The starting design was a 76-residue minibinder that laid two helices and an N-terminal loop against a bacterial YgjP-like metallopeptidase domain-containing protein. All structures and binding effects described here were computed, and none was tested experimentally.

Target sequence: MLNAVTKKSIAYWDDADDLRWAVRHWASKINVNLAEIHLRLMTQKWASISTRGRLTLNTELLEVPRHLGEYVIVHELVHLLVPNHGKVFKSFMSAYMPDWEVCDDALKDYVAIAR

Starting binder sequence: SLPFPFADGLSAEEQIELLAELLEEIEDYMEEIKEKIKKQKPGSERAKYLKSLLARVKEAYELWKKVYEEYKKAAQ

This is the structural model for those sequences.
Amino acid sequence: MLNAVTKKSIAYWDDADDLRWAVRHWASKINVNLAEIHLRLMTQKWASISTRGRLTLNTELLEVPRHLGEYVIVHELVHLLVPNHGKVFKSFMSAYMPDWEVCDDALKDYVAIAR
Amino acid sequence: SLPFPFADGLSAEEQIELLAELLEEIEDYMEEIKEKIKKQKPGSERAKYLKSLLARVKEAYELWKKVYEEYKKAAQ
């Protein structure tokens, strides 16, 4: 749980459209194309992406700090380049988001069950 | 300005070295995908997927190659 001091430096999501905009922003930065963007409540995952580029995001991400939600978005988009979590996946993550390992650890503190 | 810094505090030379390592890793990965394609039945759904994957990885490679060239140019 974040304390009161860290809340001053932590940004959150305004709404679902903010999430959708961030997805399009990151897809453009990574230069990958999405077929569909869906938001729904998920009980076991923060997100999923199909091989054809159908991205589904858990609406509970709206309750998570913005930067951690962006990590989830980038993680899923990189799966369009690397479908596993091996060395190349980690290299892409480090290139697109250098602090991704810190984000992954921090996300473990949130209620939704991540995969 | 220079895009996608790997980490705060790295010198331009260190950034260039990391970018070069990334490019080599992507090149090896593309070769792995090409080898997997050779093992598929022509026209199969698996072959179509791997060709699409290779195309996307090639685009990512070109993006990072441009970044690398920009860092090298800036270091001159």

Target residues are labeled as such throughout; all others belong to the binder. On helix 1, Leu22 and Glu25 met target Ser91, Ile26 touched target Phe92, and Tyr29 lay against target Val82 and Val88. Helix 2 set Leu53, Val57 and Ala60 against target Leu81, while Trp64 and the loop covered target Ala95 and Tyr96. This design was the first baseline.

Trial 1 made p.Phe4Tyr/p.Pro5Leu/p.Leu53Tyr/p.Arg56Met. In the loop, Phe4 rested on target Lys29 and Tyr96, and Pro5 grazed target Pro98. Leu53 touched target Leu81, and Arg56 hydrogen-bonded to the backbone of target Leu80. Modeling suggested that the substitutions greatly loosened binding. No reliable placement emerged, although methionine's inability to replace the arginine hydrogen bond may have contributed.

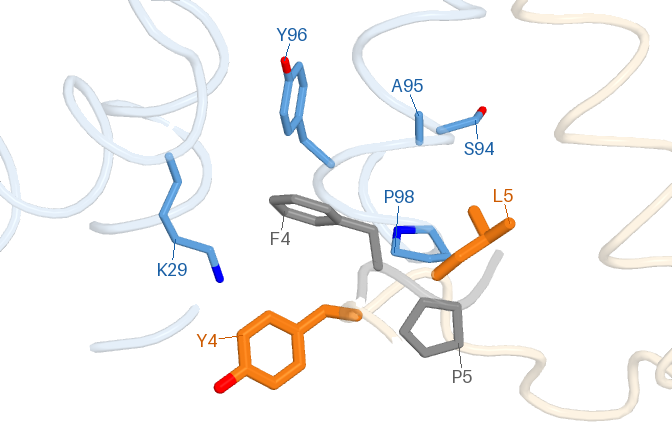
The p.Phe4Tyr/p.Pro5Leu sites near target Lys29, Tyr96 and Pro98, with old side chains gray, new ones orange and target residues blue. These views use one predicted model apiece and draw its polar contacts as dashes; the text goes by what most predictions agree on, which may be fewer bonds.

Trial 2 introduced p.Glu25Lys/p.Tyr49Trp/p.Leu63Lys. Glu25 formed a salt bridge with target Lys87; on helix 2, Tyr49 touched target Thr51 and Leu63 skimmed target Lys29 through Asn31. Predicted binding became much worse. Lys25 still hydrogen-bonded to target Ser91, and Lys63 reached the backbone of target Ser28, but Trp49 made only glancing contact. Replacing the salt bridge with neighboring positive charges was a likely cost.

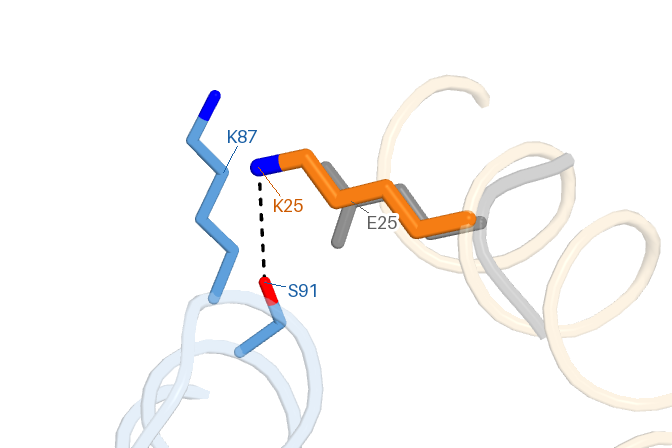
The p.Glu25Lys substitution beside target Lys87 and Ser91.

Trial 3 combined p.Phe4Gln/p.Tyr29Asp/p.Leu63Asn/p.Trp64Ile. Besides the Phe4 and Leu63 contacts, this involved hydrogen bonds from Tyr29 to the backbone of target Leu81 and from Trp64 to target Tyr96. The set was predicted to weaken the interaction severely. The binder had no dependable position, plausibly because so much aromatic surface had been withdrawn from a hydrophobic site.

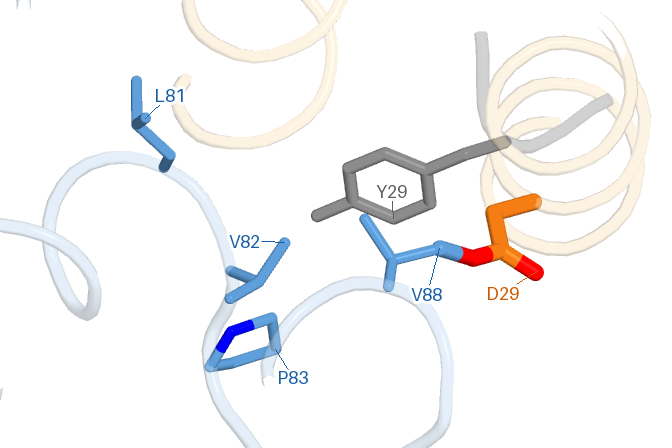
The p.Tyr29Asp substitution with target Leu81, Val82, Pro83 and Val88.

Trial 4 paired p.Phe4Glu/p.Val57Trp, changing residues that touched target Tyr96 and Leu81, respectively. The variant was expected to finish far behind the baseline. Trp57 spread over target Leu81 through Pro83, and the binder shifted. Phe6 left target Ala95, Leu22 moved to target Val82, and Glu21 took over the salt bridge from Glu25. Tryptophan was probably too bulky for the original arrangement.

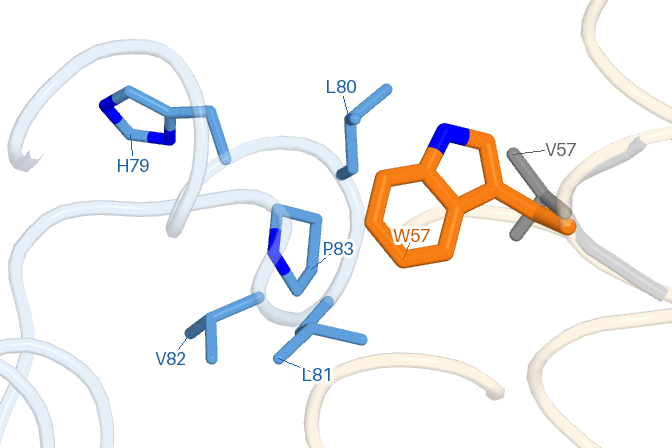
The p.Val57Trp substitution near target Leu81 to Pro83, with the earlier binder superimposed on the variant's pose.

Trial 5 made p.Glu25Asp/p.Ala60Gln. Glu25 engaged target Lys87 and Ser91, while the small Ala60 touched target Leu81 and Phe92. Predicted affinity improved, and this became the baseline. Asp25 kept both polar interactions and lay closely against the lysine. Gln60 retained alanine's contacts and added hydrogen bonds to target Tyr96 and the backbone of target Ile30, although Val57 eased away from target Leu81. Glutamine's reach and amide plausibly satisfied polar groups bordering the hydrophobic patch, but neither substitution was tried alone.

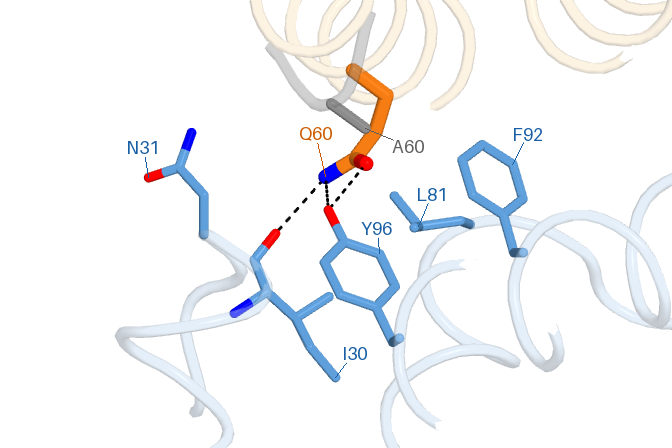
The p.Ala60Gln substitution among target Ile30, Leu81, Phe92 and Tyr96.

Trial 6 introduced p.Phe6Ile/p.Tyr49Glu/p.Leu53Ile. Phe6 covered target Ser94 and Ala95, Tyr49 now only brushed target Thr51 and Pro83, and Leu53 rested on target Leu81. The modeled complex suggested looser binding. Glu49 touched target Thr51 and Arg56 gained contact with target Leu81, but both isoleucines merely skimmed the surface. Their shapes apparently fitted less well despite remaining hydrophobic.

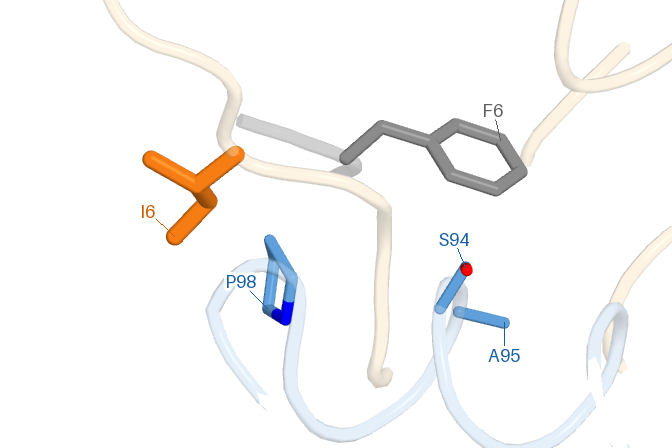
The p.Phe6Ile substitution with target Ser94, Ala95 and Pro98.

Trial 7 combined p.Phe4Val/p.Phe6Arg/p.Asp25Tyr/p.Leu53His. Phe4 by now only grazed target Ala95 and Tyr96, whereas the others held target Ala95, Lys87 and Leu81, respectively. Computed binding deteriorated sharply, with no trustworthy pose. Removing the acid while making two hydrophobic contact residues polar may have undermined several regions together.

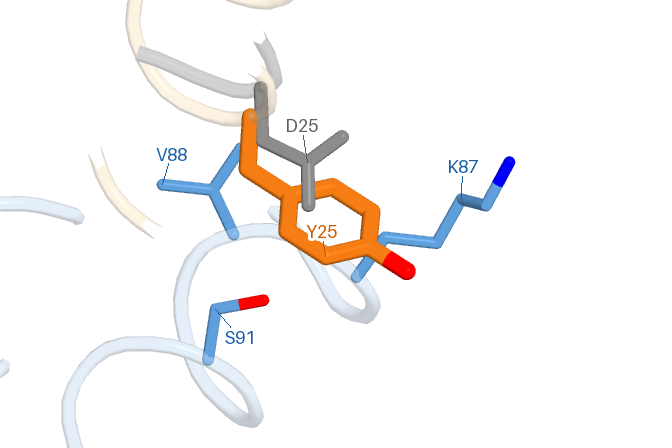
The p.Asp25Tyr substitution near target Lys87, Val88 and Ser91.

Trial 8 made p.Arg56Val/p.Val57Ser on helix 2, where Arg56 bonded to the backbone of target Leu80 and Val57 lightly touched target Leu81. The pair was predicted to weaken the interaction greatly, and the binder could not be placed reliably. Valine cannot donate a side-chain hydrogen bond, and serine offers little hydrophobic surface; either could have mattered.

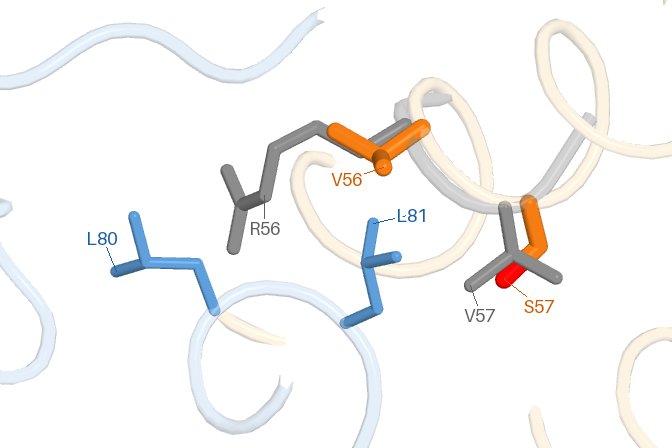
The p.Arg56Val/p.Val57Ser pair beside target Leu80 and Leu81, overlaid on the baseline pose.

Trial 9 introduced p.Leu53Ile/p.Arg56Ile/p.Leu63Glu. Leu53 and Arg56 engaged target Leu81 and Leu80, while Leu63 had no persistent partner. The variant was expected to fall well behind the baseline. As with earlier replacements of Arg56, no convincing complex formed, suggesting that its hydrogen bond mattered, although it was never changed alone.

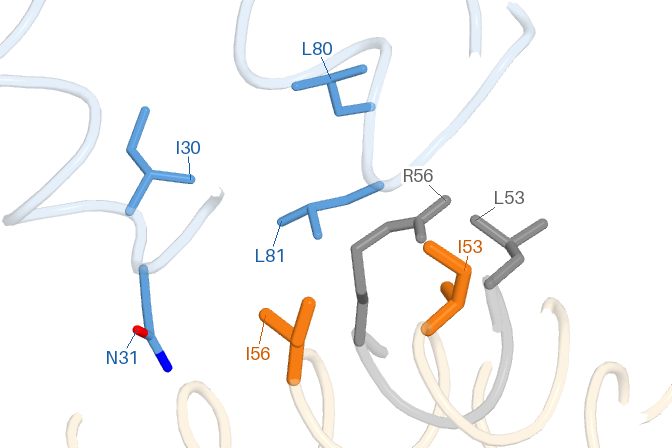
The p.Arg56Ile/p.Leu53Ile sites with target Ile30, Asn31, Leu80 and Leu81.

Trial 10 enlarged two lightly engaged residues with p.Phe4Trp/p.Val57Leu, the former near target Ala95 and Tyr96, the latter near target Leu81. Predicted affinity declined. Trp4 found no lasting contact, and Leu57 reached target Phe92, but Tyr29 lost its hydrogen bond to target Leu81. Extra bulk at position 57 may have disturbed the neighboring fit.

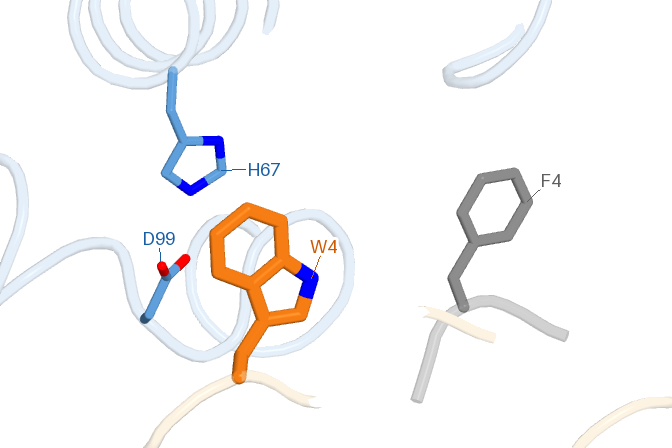
The p.Phe4Trp substitution with target His67 and Asp99, the earlier binder superimposed on the variant's pose.

Trial 11 combined p.Phe4Gln/p.Asp25Gln/p.Tyr29Met, altering the light loop contact, the salt bridge to target Lys87 and the hydrogen bond to target Leu81. The modeled complex suggested much looser binding. Gln4 grazed target Ala95, Gln25 still met target Lys87 and Ser91, and Met29 covered target Val82 and Val88. With packing largely preserved, the missing charge and hydroxyl were the likely costs.

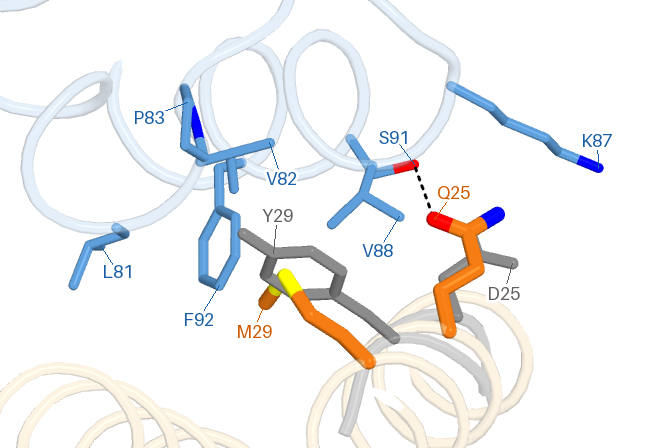
The p.Tyr29Met/p.Asp25Gln pair facing target Leu81, Val82, Lys87, Val88 and Ser91.

Trial 12 made p.Phe6Met/p.Asp25Gly/p.Ile26Val/p.Leu53Val, at residues touching target Ala95, Lys87, Phe92 and Leu81, respectively. Predicted binding became far worse. Val26 kept its partner and Val57 regained target Leu81, but Met6 disengaged, Gly25 made no polar interactions, and Val53 scarcely reached the surface. The smaller side chains probably left the interface underfilled.

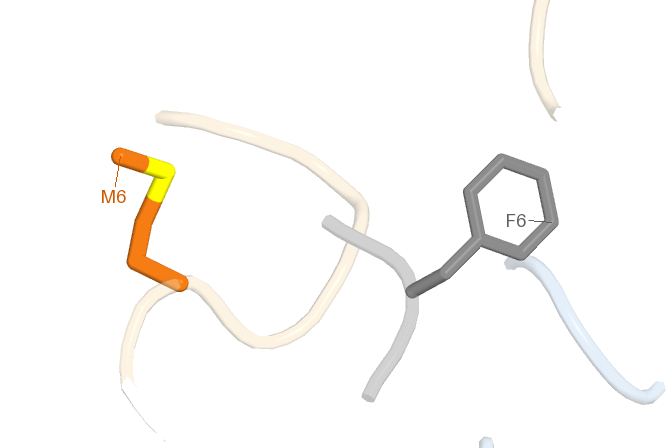
The p.Phe6Met substitution, with the earlier binder superimposed on the variant's pose and no target residue close enough to draw.

Trial 13 introduced p.Leu53Val/p.Val57Ser/p.Gln60Phe. All three original residues bordered target Leu81, and Gln60 also bonded to target Ile30 and Tyr96. The set was predicted to weaken the interaction markedly, and no credible pose remained. Phenylalanine could not reproduce the amide's hydrogen bonds, while the smaller neighbors presumably covered less of the target leucine.

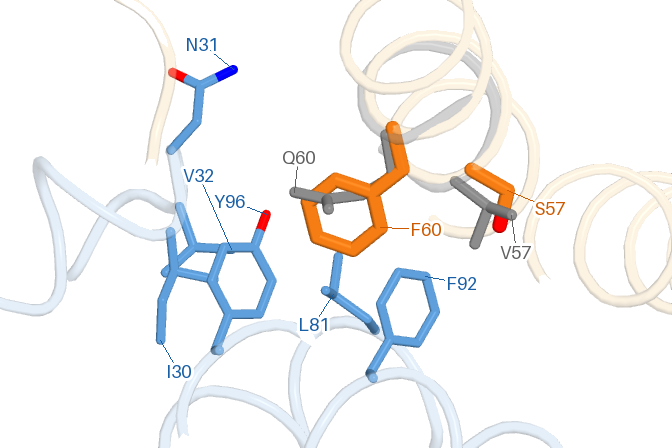
The p.Gln60Phe/p.Val57Ser pair near target Ile30, Leu81, Phe92 and Tyr96, overlaid on the baseline pose.

Trial 14 combined p.Asp8Asn/p.Leu18Lys/p.Glu59Asn. Asp8 in the loop and Leu18 on helix 1 had no persistent target contacts, and Glu59 on helix 2 brushed target Asn31. The variant was expected to come out ahead and became the baseline. The new residues were just as peripheral as the old, so contacts did not explain the gain.

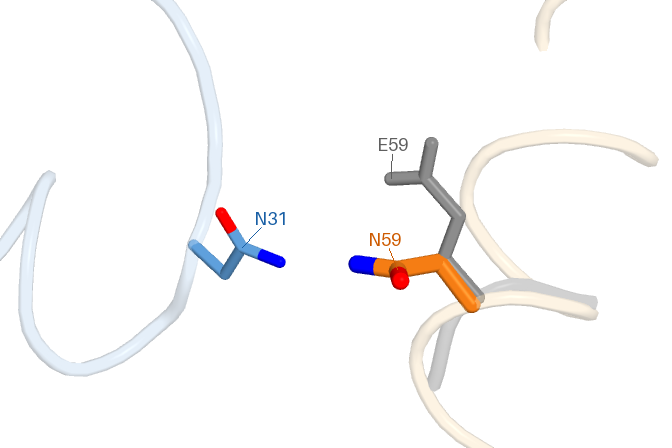
The p.Glu59Asn substitution beside target Asn31.

Trial 15 paired p.Lys38Ala/p.Trp64Phe. Lys38 on helix 1 had no regular target partner, whereas Trp64 covered target Ala95 and Tyr96 and hydrogen-bonded to the latter. Predicted affinity fell. Phe64 added contact with target Phe92 and Val57 settled against target Leu81, but the indole hydrogen bond disappeared and Gln60 no longer packed against target Tyr96. Neither substitution could be singled out as the cause.

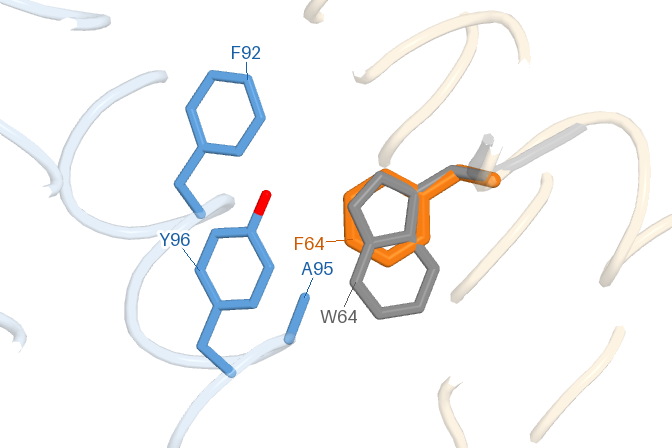
The p.Trp64Phe substitution with target Phe92, Ala95 and Tyr96.

Trial 16 made p.Phe4Glu/p.Ser52Leu/p.Glu62Ala/p.Trp64Phe. Phe4 now grazed target Pro98, Ser52 and Glu62 on helix 2 lacked steady contacts, and Trp64 sat as before. The modeled complex suggested tighter binding, and the set was kept. Phe64 again met target Phe92, Ala95 and Tyr96, while Glu4 and Leu52 brushed target Ala95 and Thr51, respectively. Elsewhere, Phe6 gained a backbone-to-backbone hydrogen bond with target Ala95, Asn8 reached target Pro98, and Arg56 bonded to the backbone of target Thr51. These adjustments may explain the gain. Both p.Phe4Glu and p.Trp64Phe had appeared in unfavorable variants, so their company evidently mattered.

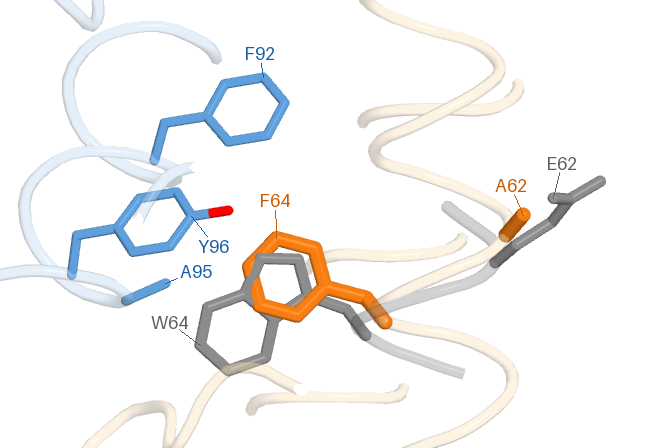
The p.Trp64Phe/p.Glu62Ala sites with target Phe92, Ala95 and Tyr96.

The best design carried the substitutions of trials 5, 14 and 16. It was predicted to bind far better than the start, with a confidently modeled interface.

Final binder sequence: SLPEPFANGLSAEEQIEKLAELLEDIEDYMEEIKEKIKKQKPGSERAKYLKLLLARVKNQYALFKKVYEEYKKAAQ

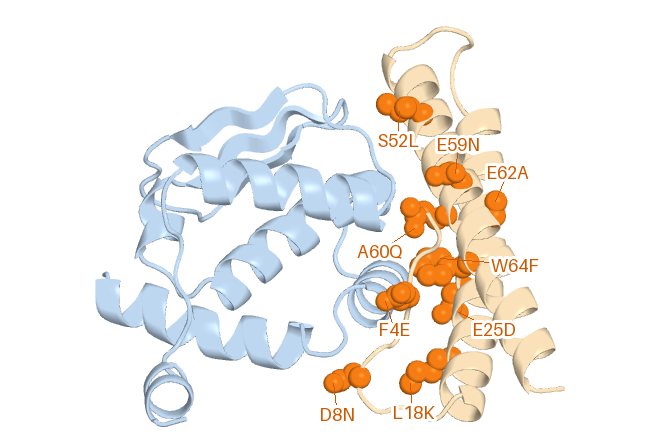
The final complex, with the target pale blue, the binder pale orange and side chains differing from the start as orange spheres.

Against this target, the predictions favored close hydrophobic packing bordered by well-placed polar groups. Leu53 and Val57 covered target Leu81, Ile26 met target Phe92, Phe6 lay on target Ser94 and Ala95, and an aromatic residue at position 64 covered target Ala95 and Tyr96. Around them, the favored designs kept an acid at position 25 for target Lys87, Tyr29 and Arg56 for the backbones of target Leu81 and Leu80, and Gln60 bridging target Ile30 and Tyr96. Position 4 did not need to stay aromatic. The changes to avoid, with the caution that all were tried in combinations, were removing those charges or hydrogen-bonding groups, replacing Phe6 or Leu53, and making position 57 bulkier or polar.